# Side-chain swaps in an antibody Fv against a phage protein

The target is a phage protein from Gammaproteobacteria, or possibly one domain of it: MTDQQDDFMTEETLIETVKNQIEDGSPVAVKETLMRLVMTGNPREDAIEMMACALAVEVFDVMKNGAEFNQKRYKENLESLPDMSFMGDE

The starting Fv, with heavy chain (HC) and light chain (LC) each numbered sequentially: VH: EVQLVESGGGLVQPGRSLRLSCAASGFTVSDSTMHWVRQVPGKGLEWVSGIRRLTGYTGYVKSVKGRFTISRDNAKNSLYLQMNSLRAEDTALYYCVKYEFLVDSSYLSDSWGQGTLVTVSS VL: DIQMTQSPSTLSASVGDRVTITCRASQSISNSLAWYQQKPGKAPKFLIYKASKLQRGTPSRFSGSGDGTEFSLTISSLQPDDFATYYCLEYLIYPLTFGQGTKVEIK

The predicted pose of the binder on its target:
Amino acid sequence: MTDQQDDFMTEETLIETVKNQIEDGSPVAVKETLMRLVMTGNPREDAIEMMACALAVEVFDVMKNGAEFNQKRYKENLESLPDMSFMGDE
Amino acid sequence: EVQLVESGGGLVQPGRSLRLSCAASGFTVSDSTMHWVRQVPGKGLEWVSGIRRLTGYTGYVKSVKGRFTISRDNAKNSLYLQMNSLRAEDTALYYCVKYEFLVDSSYLSDSWGQGTLVTVSS
Amino acid sequence: DIQMTQSPSTLSASVGDRVTITCRASQSISNSLAWYQQKPGKAPKFLIYKASKLQRGTPSRFSGSGDGTEFSLTISSLQPDDFATYYCLEYLIYPLTFGQGTKVEIK
């Protein structure tokens, strides 16, 4: 029988990861998204939390479904913010 | 002021169910990551379950997965733990815990209730 | 799941002593480690997060160190108020995992 794993990252870890991506400038879409969200009226903290939700989709998919991190989907979800409809079942 | 008040504990027979409640005040329950942590007499702390603020995703320690369900009711500002198919090993003091995380400073803090005792015995 | 191994289980020390408690993680948790203090009959109190950052209200005699798999909590000069059980907690990945605890006894 194959063991099942329910592990997934905490919110603190997701947010720290986004902050590191901003600091590193990689992927570029993260820093661009932060700038756009702030310039369009979202507080910086809210912008970072929204970006952490986009990251969570990828991390959840990797950890729960055995998928590979989908850089294109991450970029597309970041670009859709503040629209959070990607937080559905997928 | 943040306050968390647990209730619903008691003595139950193995195989039965209980629902624990945690009434929150001083904050909106959906604005925070919330956990249940238990402490078995004579033993240490064990994280049981959590519901994430950002995504609403839930998680469980392996020993309770499939038997326990965490939920929240924003209208009643309450957190719940539905405990089915209870076993003697589930006997513990159950704490409701609020996590606070401040994004810019990475400051982490928490608030704990007083706990509610669950005793599972024949 | 990540396993947290805490040592020692019990530690006896005098007021003024330097006390060190250690935790080892079964895999790297980077710096996603917290320390809690619990006194009998009370809920745990949060002391340290991010391995080394003091929670507001934590006395400066407490310090945390470590990264990866090896962590320690140090009390530089033990005070009567520090008699308690201490737990580490990893918070990198769910399920969250506490160490089994270290009871610090005065004397």

Every structure here is predicted, and each verdict on binding is computed from those structures rather than measured.

## HC tyrosine 99 to isoleucine and HC serine 106 to alanine

In the starting design, the first parent, HC Tyr99 grazes target Glu12 and HC Ser106 hydrogen-bonds to target Glu16 and Lys19. The predicted consequence of the two swaps for complex formation is a large loss.

The variant has no reliable pose. Alanine lacks serine's hydroxyl, a plausible cause, although either swap could be responsible.

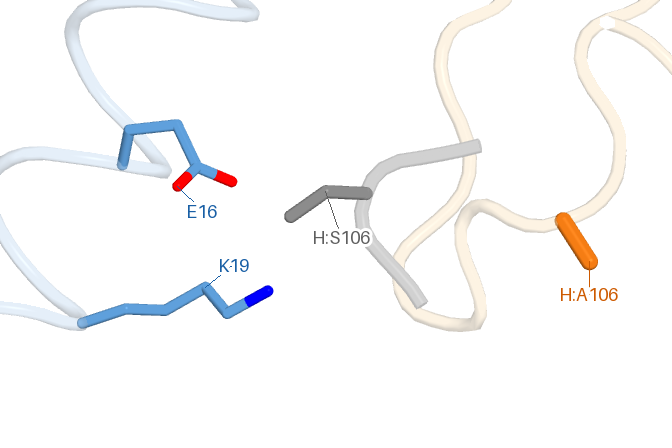
HC serine 106 to alanine, overlaid on the parent's pose beside target Glu16 and Lys19, with the old side chain gray, the new one orange and target residues blue. Here and below, any dashes link polar atoms that lie close in one sampled model; the text counts only contacts that most of the models share.

## HC serine 106 to aspartate

Here only HC Ser106, the partner of target Glu16 and Lys19, changes. If this swap is made, the Fv is predicted to bind far worse.

No dependable complex emerges. A hydroxyl can donate a hydrogen bond to glutamate while accepting one from lysine. Aspartate could suit the lysine but probably repels the glutamate.

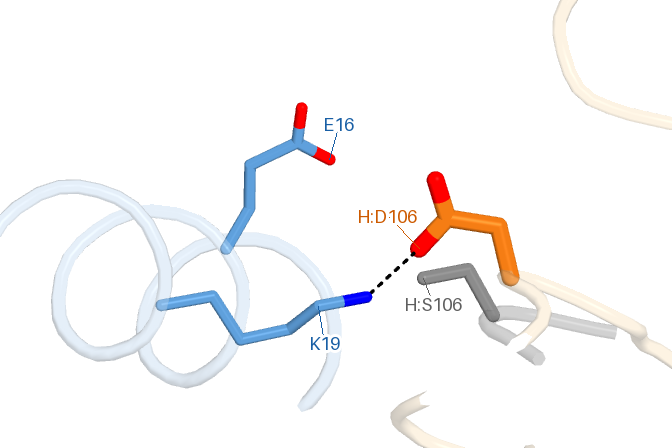
HC serine 106 to aspartate, with target Glu16 and Lys19.

## HC arginine 53 to proline and LC proline 95 to alanine

HC Arg53 forms a salt bridge with target Glu49 and a backbone hydrogen bond to target Glu11. LC Pro95 brushes target Asp7. This variant is expected to bind much more weakly than the parent.

Its placement is uncertain. Proline removes both a positive charge and a backbone NH from the HC loop, while alanine may loosen the LC loop. Their effects cannot be separated.

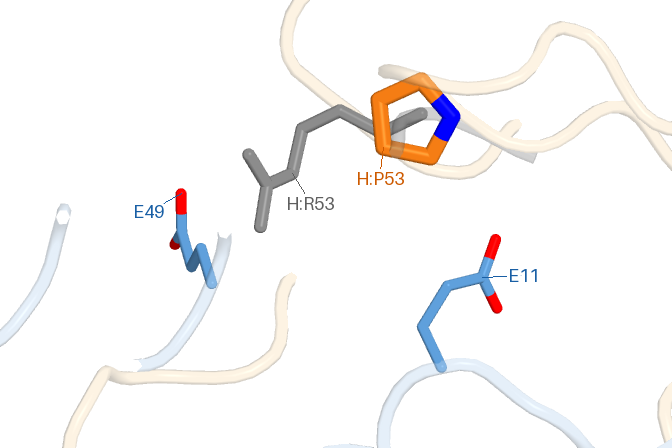
HC arginine 53 to proline, overlaid on the parent's pose, with target Glu11 and Glu49.

## HC tyrosine 99 to methionine and HC serine 106 to proline

HC Tyr99 lies at the edge of target Glu12, and HC Ser106 links target Glu16 and Lys19. With these swaps, predicted affinity falls.

The drop is smaller than before, though the pose is again unresolved. Proline cannot reproduce the hydroxyl's bonds, and methionine's share is unknown.

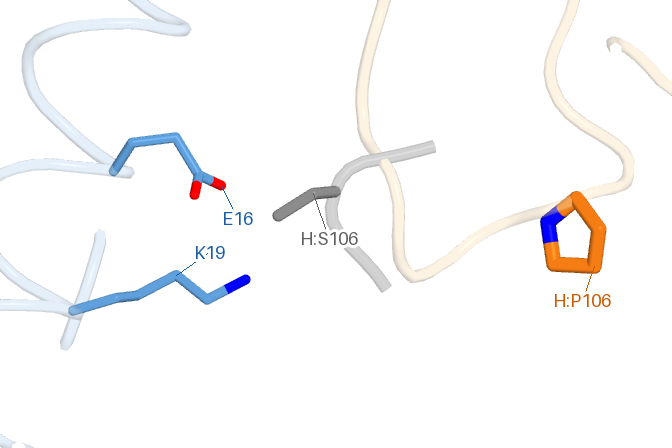
HC serine 106 to proline, overlaid on the parent's pose, with target Glu16 and Lys19.

## HC glycine 56 to arginine and LC leucine 92 to phenylalanine

HC Gly56 has no steady target contact. LC Leu92 hydrogen-bonds through its backbone to target Thr10 and Thr13 and rests against Thr13. The predicted outcome is a gain of affinity, and the variant becomes the parent.

LC Phe92 keeps those contacts and adds a backbone hydrogen bond to target Thr10. HC Arg56 finds no steady partner in this model, and HC Leu108 leaves target Glu12. The ring may seat its loop better, or arginine may suit the acidic target from a distance; neither swap is tested alone.

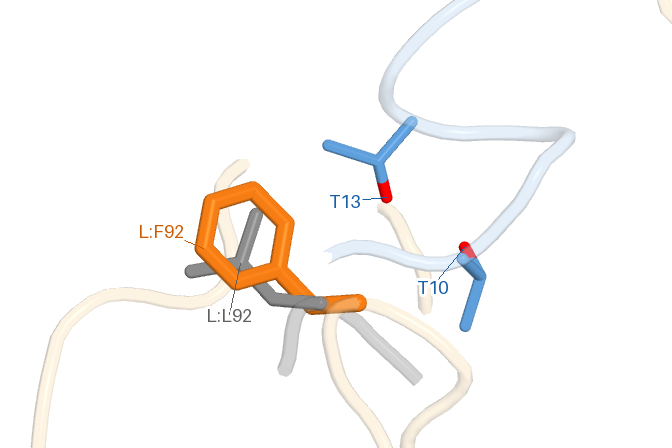
LC leucine 92 to phenylalanine, with target Thr10 and Thr13.

## HC leucine 54 to isoleucine and HC valine 103 to leucine

HC Leu54 lies against target Glu49 and Cys53, with a backbone hydrogen bond to Glu11. HC Val103 nestles among target Ile15, Glu45, Ile48 and Glu49, its backbone bonded to Lys19. For complex formation, the computed result is a loss, so the parent stays.

HC Ile54 touches target Glu11 and Ile15 instead, without the backbone bond. HC Leu103 loses target Ile48, and LC Phe92 loses its extra bond to target Thr10. Leucine may fit valine's niche poorly, but both swaps alter the packing.

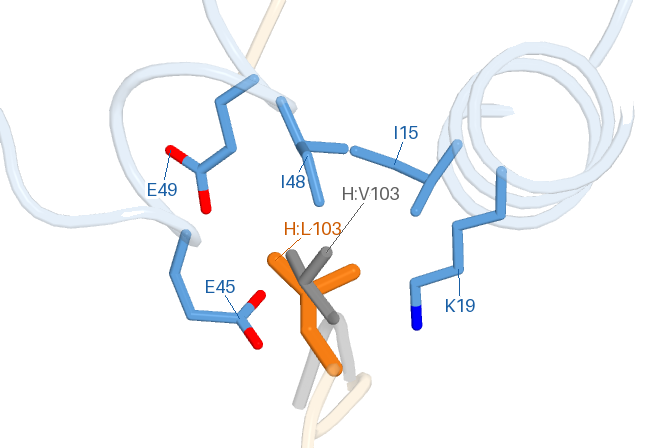
HC valine 103 to leucine, with target Ile15, Lys19, Glu45, Ile48 and Glu49.

## HC leucine 54 to isoleucine and LC phenylalanine 92 to arginine

HC Leu54 contacts target Glu11, Glu49 and Cys53, while LC Phe92 holds target Thr10 and Thr13. If both are swapped, the Fv is expected to bind far worse.

No convincing pose is found. A flexible, charged arginine may be a poor substitute for a ring against threonine, although the pairing leaves this unproven.

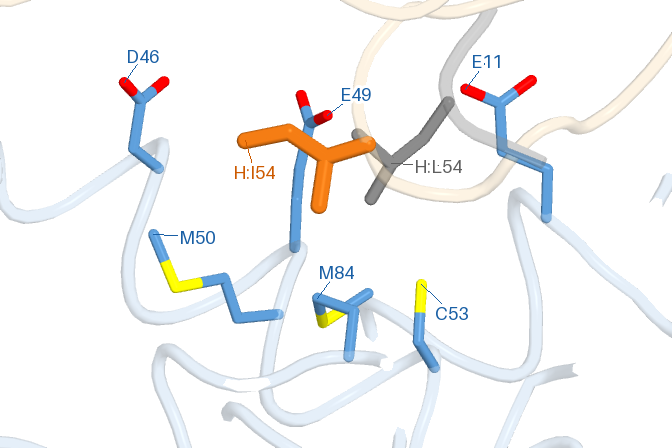
HC leucine 54 to isoleucine, with target Glu11, Asp46, Glu49, Met50, Cys53 and Met84.

## HC arginine 53 to asparagine and LC tyrosine 94 to phenylalanine

HC Arg53 pairs with target Glu49. LC Tyr94 lies against target Phe8 and Thr10 and shares a backbone hydrogen bond with Phe8. The variant is modelled as binding much more weakly than the parent.

It has no trustworthy pose. Asparagine cannot form the salt bridge, and phenylalanine lacks the hydroxyl that can reach target Glu11 in the starting design. Either omission could matter.

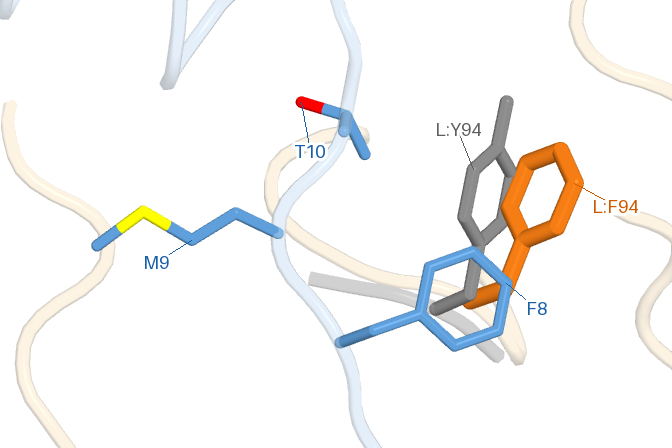
LC tyrosine 94 to phenylalanine, overlaid on the parent's pose, with target Phe8, Met9 and Thr10.

## HC serine 106 to asparagine and LC phenylalanine 92 to valine

HC Ser106 bonds to target Glu16 and Lys19, and LC Phe92 to target Thr10 and Thr13. With these swaps, predicted affinity falls steeply.

The complex is poorly defined. Asparagine can both donate and accept hydrogen bonds but may be too bulky here, while valine offers less packing surface than phenylalanine.

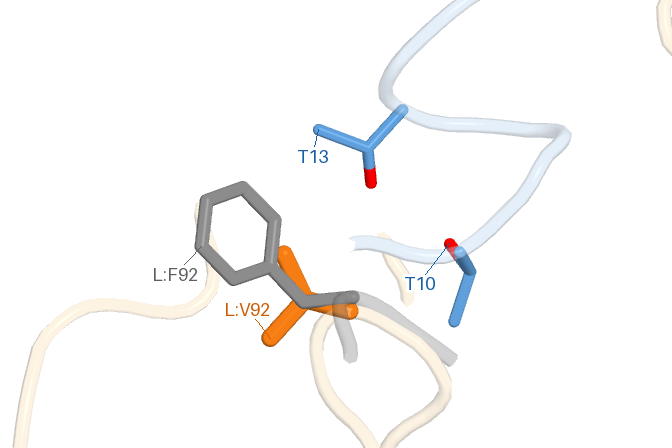
LC phenylalanine 92 to valine, with target Thr10 and Thr13.

## HC arginine 52 to leucine

In the current parent, HC Arg52 leans on target Glu11 without the salt bridge of the starting design. The prediction is a gain of affinity, and the swap is carried forward.

HC Leu52 touches both target Phe8 and Glu11. HC Leu108 regains target Glu12, while HC Leu54 loses target Cys53 and LC Ile93 loses target Met9. A shorter side chain probably fits more easily here than an arginine whose charge goes unpaired.

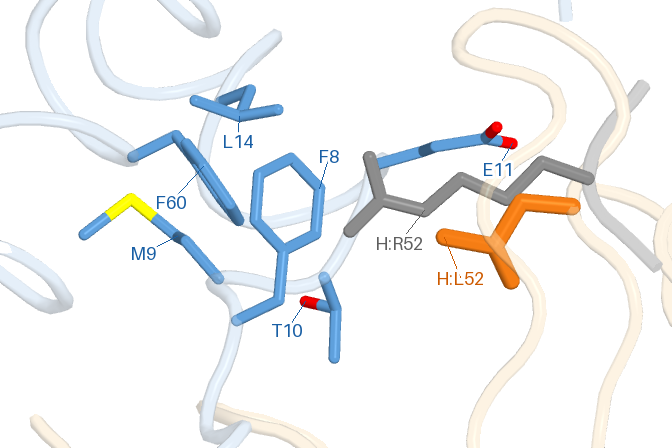
HC arginine 52 to leucine, with target Phe8, Met9, Thr10, Glu11, Leu14 and Phe60.

## HC leucine 52 to glutamate and HC leucine 54 to isoleucine

HC Leu52 contacts target Phe8 and Glu11. HC Leu54 lies against target Glu11, Ile15 and Glu49, its backbone bonded to Glu11. The modelled effect on complex formation is a gain, making this variant the parent.

HC Glu52 rests on target Thr10 and Glu11 and hydrogen-bonds to the backbone of Glu11. HC Ile54 keeps leucine's contacts, while HC Thr55 loses a backbone bond to target Glu11. The new hydrogen bond may outweigh repulsion from nearby target Glu11 and Glu12, but neither swap can claim the gain alone.

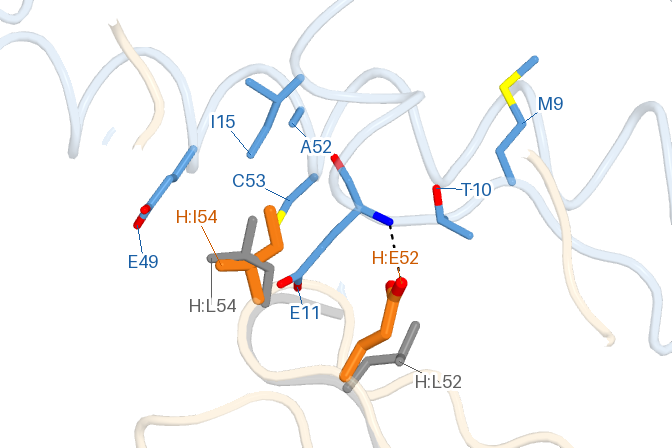
HC leucine 52 to glutamate and HC leucine 54 to isoleucine, with target Met9, Thr10, Glu11, Ile15, Glu49, Ala52 and Cys53.

## HC arginine 56 to glutamate and HC phenylalanine 101 to tyrosine

HC Arg56 now hydrogen-bonds to the backbone of target Gly88 and touches Glu90. HC Phe101 covers target Glu12 and Ile15. If these swaps are made, the Fv is predicted to bind worse, so neither is kept.

HC Tyr101 retains the packing and adds a hydrogen bond to target Glu16, but HC Glu56 makes no lasting contact. Reversing the charge beside the target's acidic tail may cost more than the hydroxyl returns.

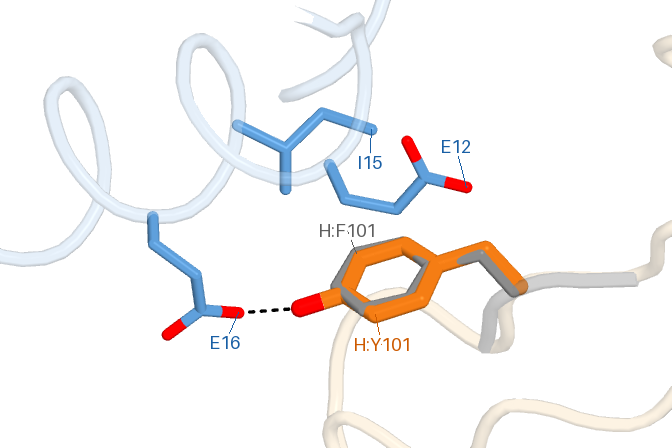
HC phenylalanine 101 to tyrosine, with target Glu12, Ile15 and Glu16.

## HC valine 103 to leucine and HC aspartate 104 to serine

HC Val103 sits among target Ile15, Glu45, Ile48 and Glu49. HC Asp104 forms a salt bridge with target Arg44 and a backbone bond to Lys19, close to the like-charged Glu45. This variant is computed to bind more weakly than the parent.

HC Leu103 trades target Glu49 for Lys19 in its packing, and HC Ser104 only skims target Lys19 and Glu45. HC Arg53 gains a salt bridge to target Glu11, which apparently cannot offset the altered fit and lost bonds.

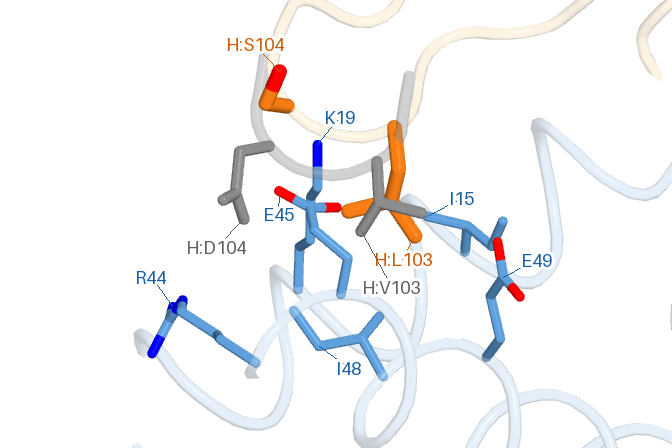
HC valine 103 to leucine and HC aspartate 104 to serine, with target Ile15, Lys19, Arg44, Glu45, Ile48 and Glu49.

## LC proline 95 to serine

LC Pro95 makes only glancing contact with target Asp7. With serine in its place, predicted affinity falls sharply.

No reliable pose remains, which so faint a contact does not explain. Proline probably braces the loop that presents LC residues 91 to 94 to the target.

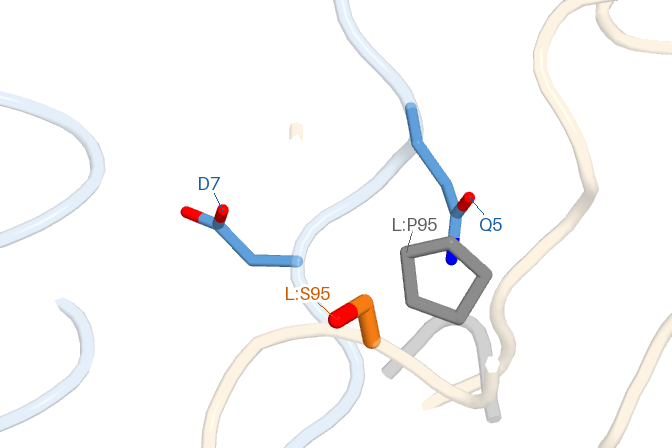
LC proline 95 to serine, with target Gln5 and Asp7.

## HC isoleucine 54 to threonine

HC Ile54 lies against target Glu11, Ile15 and Glu49, with a backbone bond to Glu11. The predicted outcome is a loss of affinity, and isoleucine stays.

HC Thr54 adds a side-chain hydrogen bond to target Glu11 but packs only against Glu49. Nonpolar contact, including that with target Ile15, seems worth more here than the added bond.

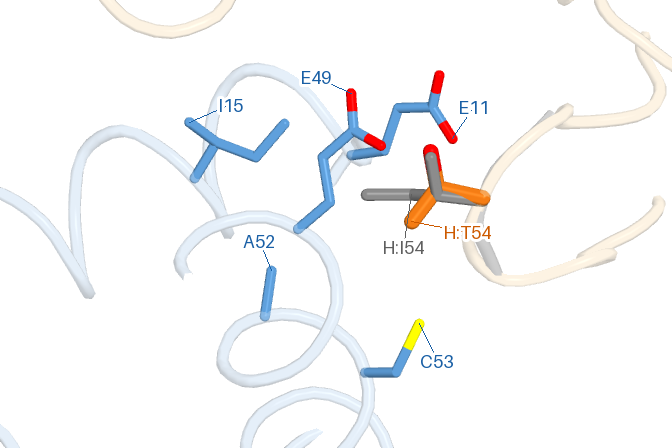
HC isoleucine 54 to threonine, with target Glu11, Ile15, Glu49, Ala52 and Cys53.

## HC tyrosine 57 to arginine and HC aspartate 104 to histidine

HC Tyr57 touches target Phe8 and hydrogen-bonds to the backbone of Asp6. HC Asp104 bonds to target Arg44 and Lys19, near Glu45. The swaps make essentially no predicted difference to complex formation, and the parent stands.

HC Arg57 reaches target Phe8, Ala56 and Phe60, bonding to the backbone of Ala56. HC His104 gives up the salt bridge but keeps the backbone bond to target Lys19 and rests on Glu45. LC Ile93 and Tyr94 gain contact with target Met63 and Phe8, respectively. Gains and losses may cancel.

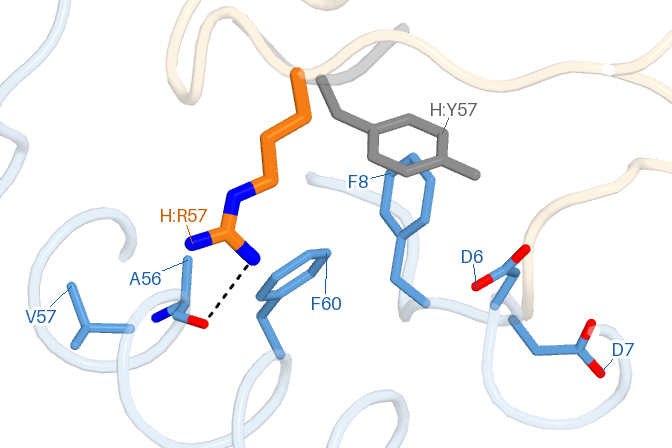
HC tyrosine 57 to arginine, with target Asp6, Asp7, Phe8, Ala56, Val57 and Phe60.

## The resulting design

The best design carries HC Glu52, HC Ile54, HC Arg56 and LC Phe92. It has a confidently modelled interface and is predicted to bind far better than the starting Fv.

Its sequence: VH: EVQLVESGGGLVQPGRSLRLSCAASGFTVSDSTMHWVRQVPGKGLEWVSGIERITRYTGYVKSVKGRFTISRDNAKNSLYLQMNSLRAEDTALYYCVKYEFLVDSSYLSDSWGQGTLVTVSS VL: DIQMTQSPSTLSASVGDRVTITCRASQSISNSLAWYQQKPGKAPKFLIYKASKLQRGTPSRFSGSGDGTEFSLTISSLQPDDFATYYCLEYFIYPLTFGQGTKVEIK

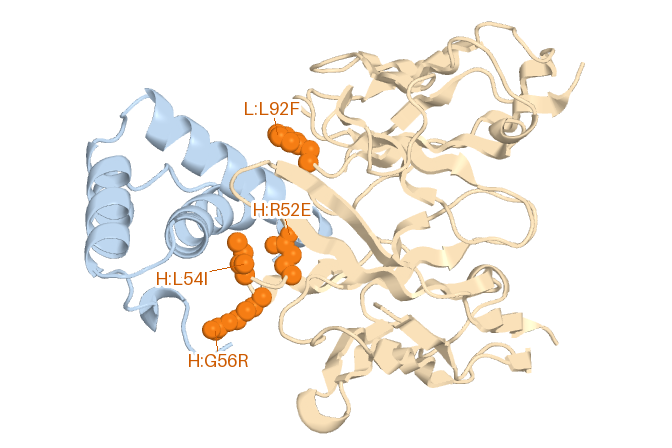
The whole final complex, with the target pale blue, the Fv pale orange and side chains that differ from the start as orange spheres.

## What this target asks of a binder

The interface centers on target Asp6 to Lys19 and the helical face from Arg44 to Glu49. The predictions favor a small hydroxyl at HC 106, between target Glu16 and Lys19, and nonpolar side chains around target Ile15, with isoleucine over threonine at HC 54. They also favor LC Pro95, probably to support the backbone bonds from LC 91, 92 and 94 to target Phe8 and Thr10.

Paired swaps point less firmly to valine at HC 103, aromatic residues at LC 92 and 94, and arginines at HC 53 and 56, facing target Glu49 and the acidic tail. HC 57 and 104 tolerate at least one joint replacement.

The target's acidity is no general case for positive charge: at HC 52, leucine is predicted to beat arginine, and the best design has glutamate there. The predictions argue against placing an acid at HC 106, disturbing the LC proline, and giving up packing at HC 54 for a hydrogen bond.